Substitutions in a minibinder against the PET112 homolog

The target was cytochrome c oxidase assembly factor PET112 homolog.

Target sequence: MATPLVLVFEELWKGEGKTAAQIVSEQQLELMQDREALEELCQATIDGHPQVVMDVKKRNPKAINKLIGLVRKASLSRADPTLIKEILEKKLSL

Starting binder: MSEKEKEALLKLFRRYEMNYTFDEYFDQLPDDASDEEEDKVLDMIEEEMEEMEKEFKKWLKEQ

The predicted pose of the binder on its target:
């Protein structure tokens, strides 16, 4: 449920002993190692699903979760959906 | 907490929330799930993310 999730999140980030900004910075560095491969996968998914892409551009931002799911299913390592979303938004000019 | 720290914390929460909902709901779909089943799960994910963000923003006001 939403309330238990917020409480779990609070324990996790405070347990790091770091500021939120420090944790964000560290996560960005980790994600950059695989970004090039993920960008290629995102592009291939865009090219392979023109109707879904059209729906994303025409309807509303909520449809982007469908495209994120398609990229995630294509990835071997369960790519981070937040990073997928950032890449797709950039490529589709959203 | 500074405005910059609150922004960073919201970013962290959104990443955590999105990973959680995709891991717990989307990844549970079988590979041959219908478009209708996928759409239902994606709707559930969106609703849960909206609820969680509202709760998180309430929590942030207290920090």
């Amino acid at each position: 449920m939403a309330t238990p999730l917020v409480l779990v999140f609070e324990e996790l980030w405070k347990g790091e002993g770091k500021t939120a900004a420090q944790i964000v910075s560290e996560q960005q560095l980790e994600l950059m190692q695989d970004r090039e491969a993920l960008e290629e996968l995102c592009q291939a998914t865009i090219d392979g699903h023109p109707q879904v892409v059209m729906d994303v551009k025409k309807r509303n931002p909520k449809a982007i979760n469908k495209l994120i799911g398609l990229v995630r299913k294509a990835s071997l390592s369960r790519a981070d959906p937040t990073l997928i979303k950032e890449i797709l938004e950039k490529k589709l000019s959203l | 907490m500074s405005e910059k720290e609150k922004e960073a914390l919201l970013k962290l929460f959104r990443r955590y929330e999105m990973n959680y909902t995709f891991d717990e709901y989307f990844d549970q779909l079988p590979d041959d799930a219908s478009d209708e089943e996928e759409d239902k799960v994606l709707d559930m994910i969106e609703e849960e993310m909206e609820e969680m963000e509202k709760e998180f923003k309430k929590w942030l006001k207290e920090q």

All structures and binding effects below were computed, so however plausible, they remain unmeasured predictions.

1. The first mutant had lysine in place of binder Tyr16, glutamate for Asn19 and glutamate for Asp35. The originals respectively touched target Leu5, Phe9 and Leu12, hydrogen-bonded to Asp80, and paired with Lys66. Predicted binding was essentially unchanged, so the starting design remained the reference. In a shifted pose, Lys16 paired with target Glu11, perhaps offsetting the lost Asp80 bond, while Glu35 kept the Lys66 salt bridge.

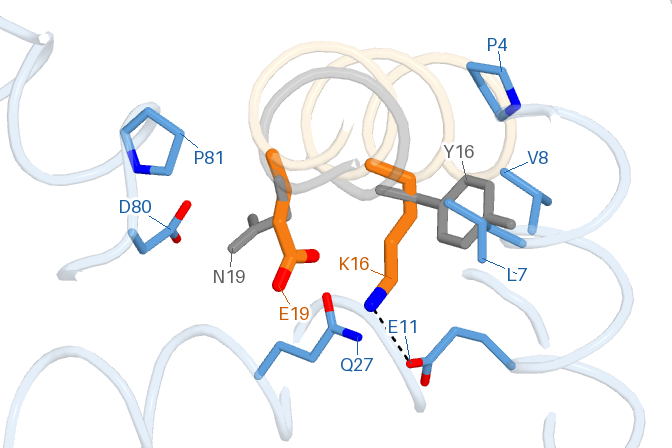
Lysine for Tyr16 and glutamate for Asn19 with target Glu11 and Asp80, showing old side chains gray, new ones orange and target residues blue. Dashes in these pictures mark polar contacts in a single prediction; some don't hold up in repeat predictions, and the text doesn't count them.

2. Glutamine went in place of Glu5, threonine of Asn19 and leucine of Phe56, which respectively bonded to the target's Ala20 backbone, bonded to Asp80, and lay against Val6 and Phe9. The mutant came out behind in the prediction. Both hydrogen bonds vanished, and Leu56 found no lasting contact, probably too short to cover that hydrophobic patch.

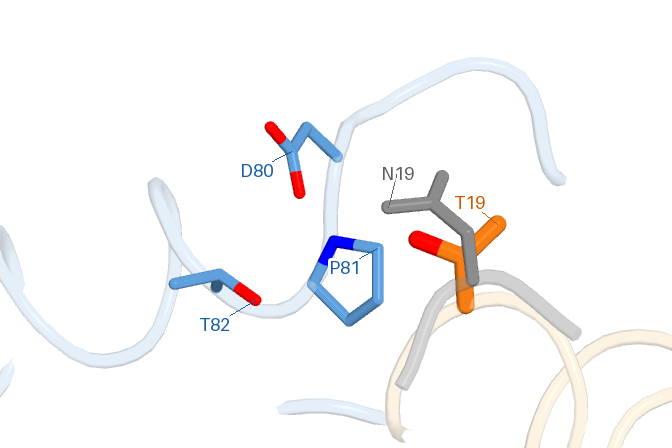
Threonine for Asn19, with target Asp80 and Pro81.

3. Leucine in place of Tyr16 came with glutamine for Phe22 and threonine for Glu55. Tyr16 lay by target Phe9, Phe22 covered Ile68, Arg72 and Pro81, and Glu55 grazed Val6. A large predicted loss followed. Leu16 retained only target Phe9 and Thr55 met Val6. Gln22 bonded to the target's Asn65 backbone, likely a poor trade for aromatic packing.

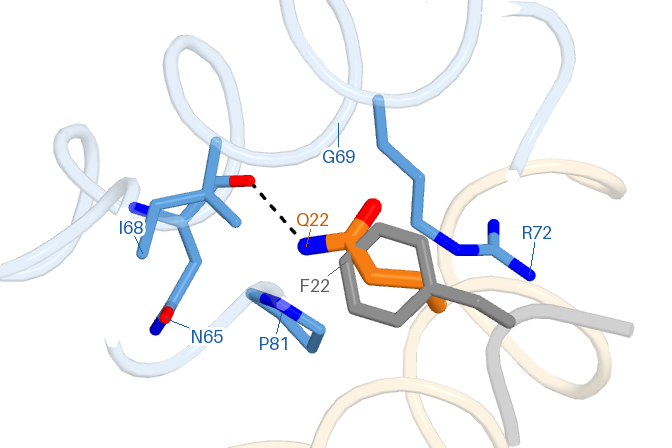
Glutamine for Phe22, with target Asn65, Ile68, Arg72 and Pro81.

4. This mutant carried isoleucine in place of Leu9, arginine for Lys11 and tyrosine for Leu12. Both leucines rested on target Phe9 and Ala20, and Lys11 on Val24. The substitutions were predicted to weaken binding sharply, and no reliable pose emerged. Tyrosine may have crowded a site that fitted leucine.

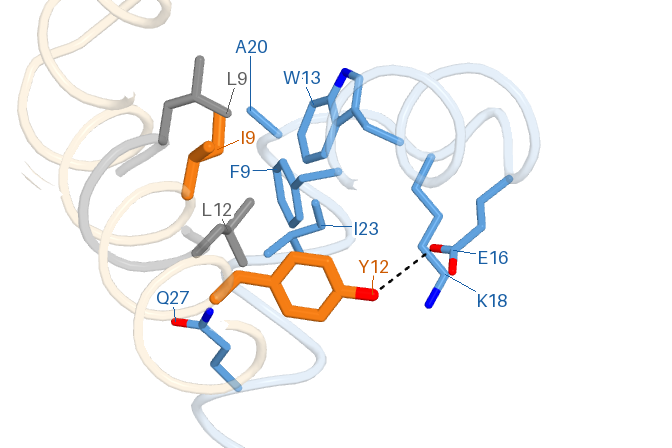
Tyrosine for Leu12 and isoleucine for Leu9, with target Phe9, Trp13 and Ile23.

5. Phenylalanine stood in place of both Leu12 and Asp27, with methionine for Arg15. Leu12 sat against target Phe9 and Ile23, Asp27 paired with Arg72 and Arg78, and Arg15 with Asp80. The prediction put this mutant far behind, with its placement uncertain. Neutral side chains could not form those salt bridges, a plausible cost alongside the added bulk.

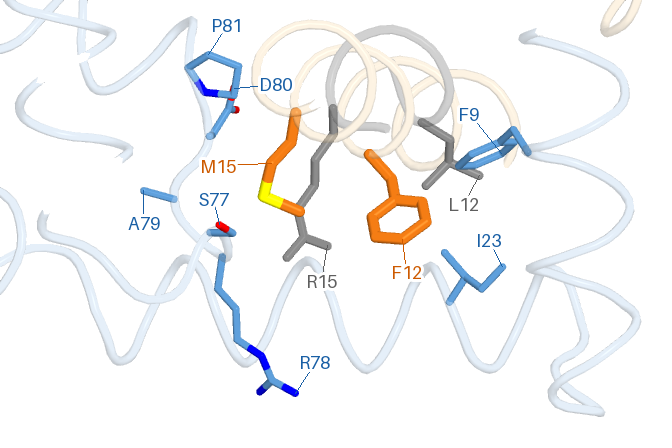
Methionine for Arg15 and phenylalanine for Leu12, with target Phe9, Ile23 and Asp80.

6. Next came glutamine in place of Tyr16, tryptophan for Phe26 and phenylalanine for Trp59. The old rings respectively touched target Leu5, Phe9 and Leu12; Gly69 and Lys73; and Val6 and Glu10. A predicted gain made this the reference. The binder shifted, bringing Gln16 to target Val8 and Phe59 to Phe9. Trp26 hydrogen-bonded to the target's Gly69 backbone, which phenylalanine's ring cannot do. That may have helped, though no mutant isolated it.

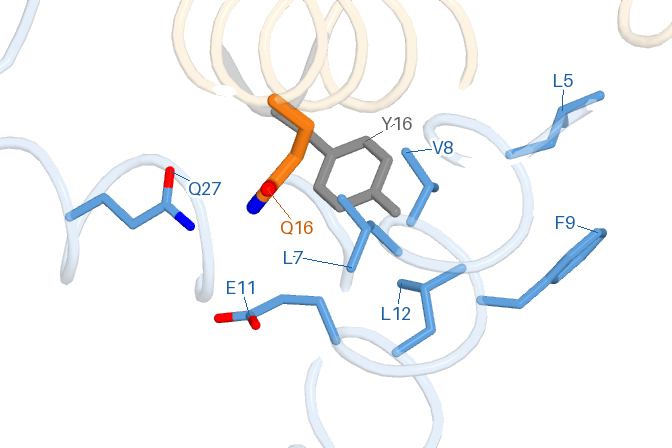
Glutamine for Tyr16, with target Leu5, Val8 and Phe9.

7. Lysine was put in place of Glu5, glutamate of Asp39 and arginine of Glu46. Glu5 only brushed target Ala20, and the other two brushed Lys62. The result was a heavy predicted loss. The binder docked differently, with Arg46 bonding to target Thr82. Positive charge near the target's Lys62 may have disfavored the earlier arrangement.

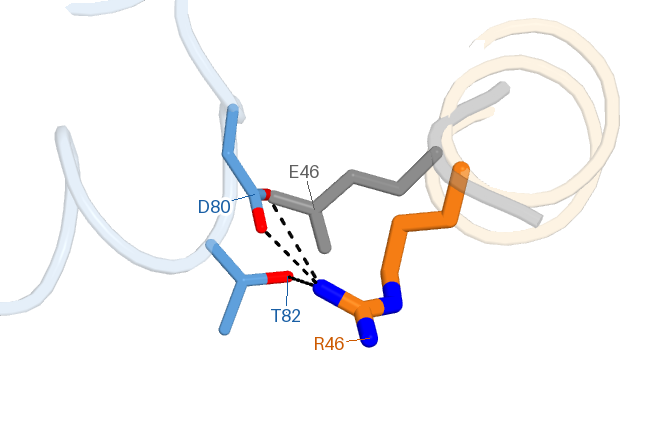
Arginine for Glu46 with target Asp80 and Thr82, the old binder overlaid on the new pose.

8. Proline in place of Gln16 accompanied lysine for Tyr20 and tryptophan for Asp43. The originals respectively touched target Val8, touched Thr3 and Pro4, and paired with Lys62. The mutant fell far behind in the prediction and had no dependable pose. Proline likely disturbed the binder's first helix, and tryptophan could not keep the salt bridge.

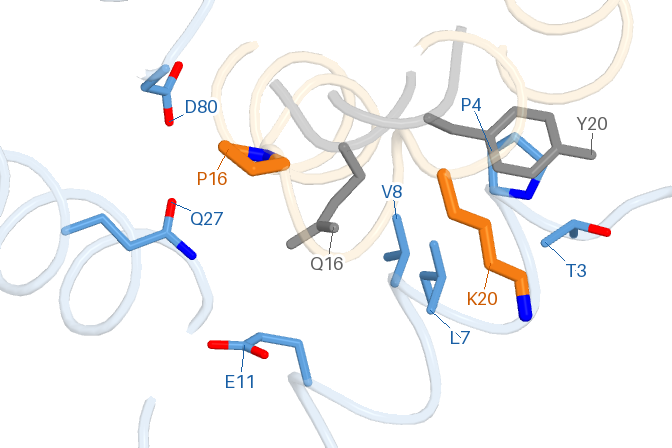
Proline for Gln16 and lysine for Tyr20 with target Pro4 and Val8, overlaid on the earlier pose.

9. Here phenylalanine was in place of Leu12, alanine of Phe22 and lysine of Met52. Leu12 contacted target Val8 and Ile23, Phe22 spanned the surface from Asn65 to Pro81, and Met52 grazed Met1. Binding was predicted to weaken greatly, leaving no trustworthy pose. Crowding at binder position 12 and a gap at 22 were both plausible causes.

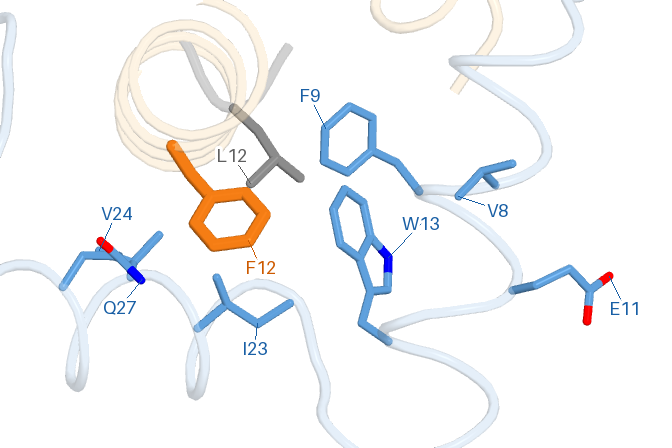
Phenylalanine for Leu12, with target Val8, Phe9 and Ile23.

10. Tyrosine in place of Phe13 was combined with aspartate for Glu17 and tryptophan for Phe22. The first two originals touched target Pro4, and Phe22 lay among Ile68, Arg72 and Pro81. This gave a predicted loss. Tyr13 added target Leu5 and Asp17 kept Pro4, but Trp22 lost Arg72, and binder Asp27 lost its bridge to Arg78. The larger ring may have unsettled this basic patch.

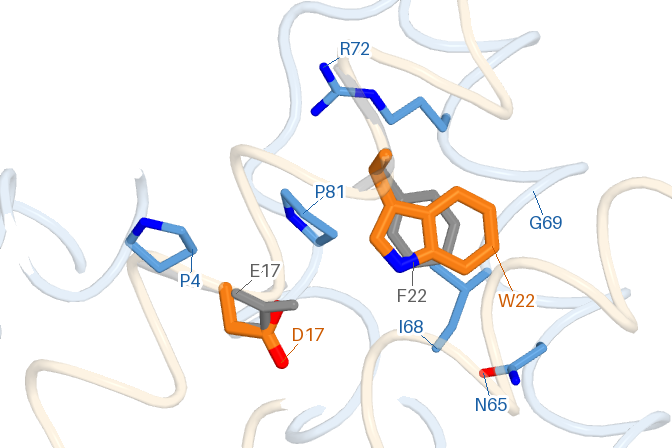
Tryptophan for Phe22 and aspartate for Glu17, with target Pro4, Ile68 and Arg72.

11. Aspartate went in place of Glu5, and lysine in place of both Met18 and Asn19. Glu5 skimmed target Ala20, Met18 touched Pro81 and Lys85, and Asn19 bonded to Asp80. The mutant came out ahead in the prediction and became the reference. Asp5 remained peripheral, both lysines lay against target Pro81, and Lys18 bonded to Asn65. A shift also restored contacts from binder Leu9 to target Trp13 and binder Leu12 to target Phe9. Together these perhaps outweighed the lost Asp80 bond.

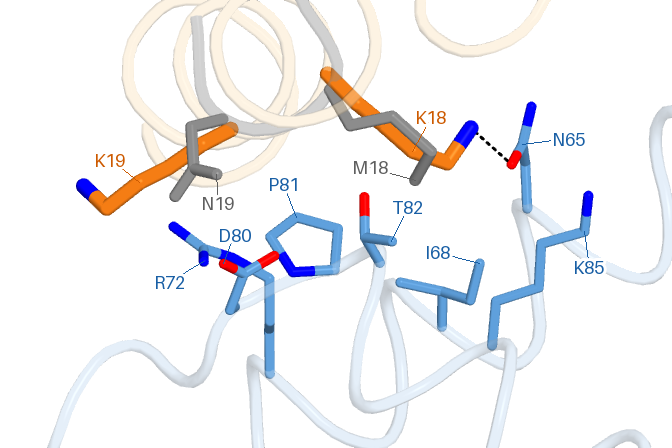
Lysines for Met18 and Asn19, with target Asn65, Asp80 and Pro81.

12. Leucine in place of Ala8 came with alanine for Leu12 and proline for Asp31. Ala8 brushed target Ala20 and Val24, Leu12 contacted Phe9, Ile23 and Gln27, and Asp31 grazed Lys73. Binding was predicted to weaken. Leu8 added little, and Pro31's backbone bonded to target Lys73. Ala12 reached only target Phe9 and Val24, probably underfilling the site.

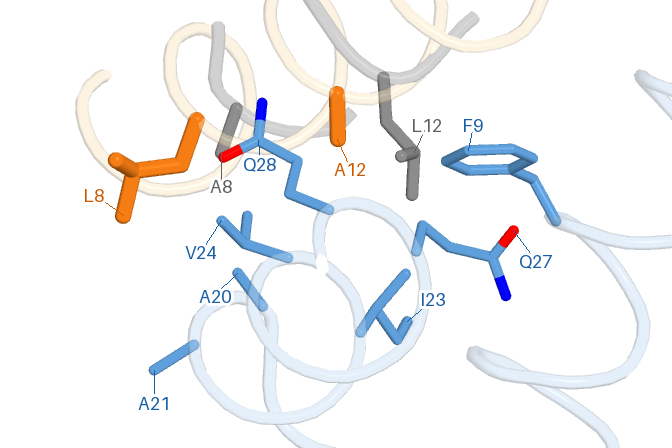
Alanine for Leu12 and leucine for Ala8, with target Phe9, Ile23 and Val24.

13. Three substitutions preserved charge: lysine in place of Arg15, glutamate for Asp27 and aspartate for Glu46. The originals respectively paired with target Asp80, paired with Arg72 and Arg78, and touched Lys62. The predicted loss was large. The bridges to target Asp80 and Arg78 disappeared, as did the Lys62 contact, suggesting that reach and shape mattered as well as charge.

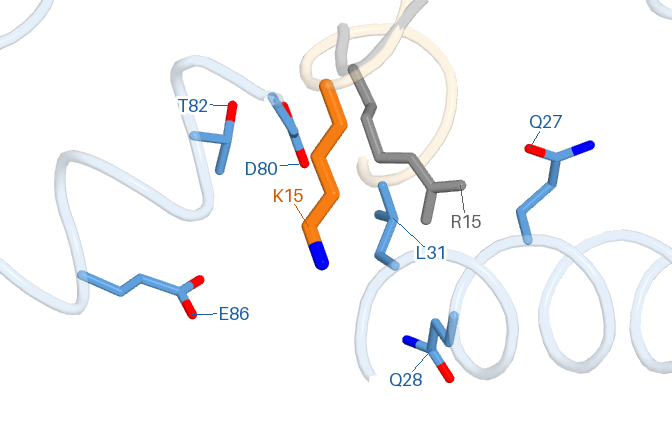
Lysine for Arg15, with target Leu31, Asp80 and Thr82.

14. Phenylalanine was tried in place of Tyr20, proline of Glu48 and leucine of Phe59. The first two originals skimmed target Met1, while Phe59 rested on Val6 and Glu10. The mutant came out far behind in the prediction. In a shifted pose, Phe20 met target Leu5, but Leu59 scarcely reached the target. Lost aromatic packing or proline's strain on the binder's second helix could have been responsible.

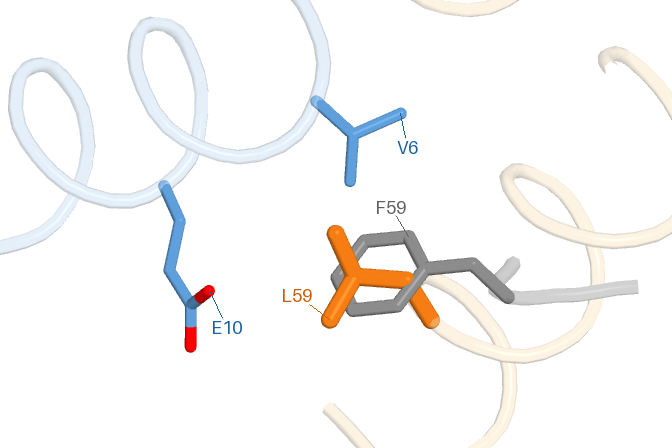
Leucine for Phe59 with target Val6 and Glu10, the old binder overlaid on the new pose.

15. Leucine in place of Ala8 was joined by serine for Asp23 and glycine for Asp32. Ala8 brushed target Ala20 and Val24, Asp23 paired with Arg72, and Asp32 had no persistent partner. The prediction showed a loss. Leu8 settled against target Ala20 and Val24, but Ser23 gave up the salt bridge, and binder Asp27 lost target Arg78. The missing charge pairs likely outweighed the extra packing.

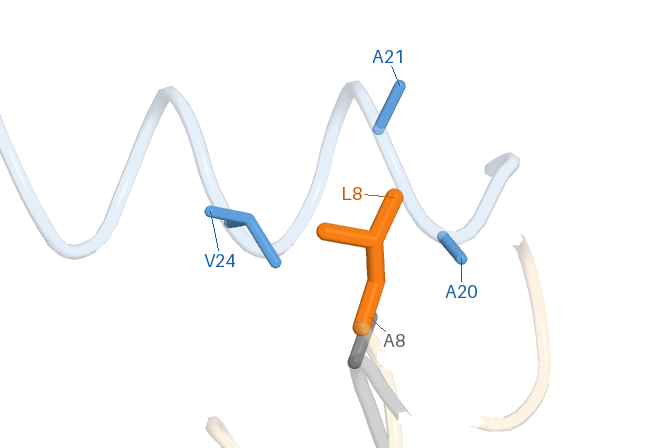
Leucine for Ala8, with target Ala20, Ala21 and Val24.

16. Alanine in place of Leu12 came with lysine for Glu24 and proline for Asp31. Leu12 contacted target Phe9, Ile23 and Gln27, Glu24 had no stable contact, and Asp31 grazed Lys73. These were predicted to weaken binding markedly. Pro31's backbone again bonded to target Lys73, but Ala12 touched only Val24, and binder Leu9 lost target Trp13, suggesting a loosened hydrophobic cluster. Lys24 made no lasting contact, leaving its role unexplained.

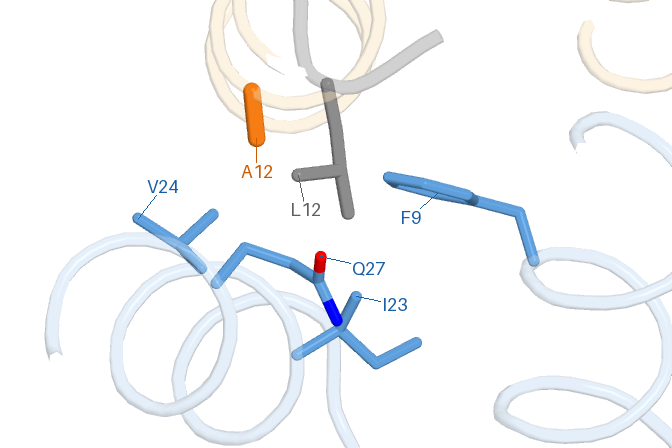
Alanine for Leu12, with target Phe9, Ile23, Val24 and Gln27.

Mutant 11 was the best predicted binder, carrying Asp5, Lys18 and Lys19 along with Gln16, Trp26 and Phe59 from mutant 6.

Final binder: MSEKDKEALLKLFRRQEKKYTFDEYWDQLPDDASDEEEDKVLDMIEEEMEEMEKEFKKFLKEQ

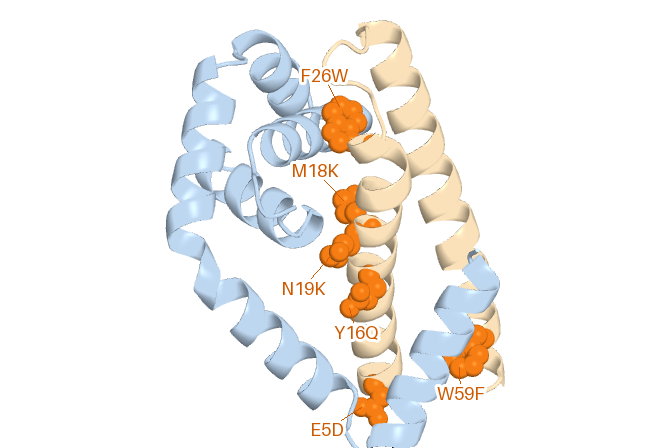
The final complex, with the target pale blue, the binder pale orange and side chains changed from the start as orange spheres.

Substitutions always came in groups, so single-position preferences were inferences. The predictions favored hydrophobic cover around target Val6, Phe9, Trp13 and Ile23, supplied by binder leucines at 9 and 12 and aromatic rings at 56 and 59. Across target Ile68, Gly69 and Pro81, they favored phenylalanine at binder position 22 and tryptophan at 26.

They also favored specific charge pairs: binder Arg15 with target Asp80, Asp23 and Asp27 with the target's Arg72 and Arg78, and second-helix acids with its Lys62, Lys66 and Lys73. Binder positions 16 and 19 tolerated several polar side chains. Predicted losses accompanied aromatics or alanine at binder position 12, every replacement of Phe22, proline within a helix, and even charge-preserving substitutions at Arg15 and Asp27.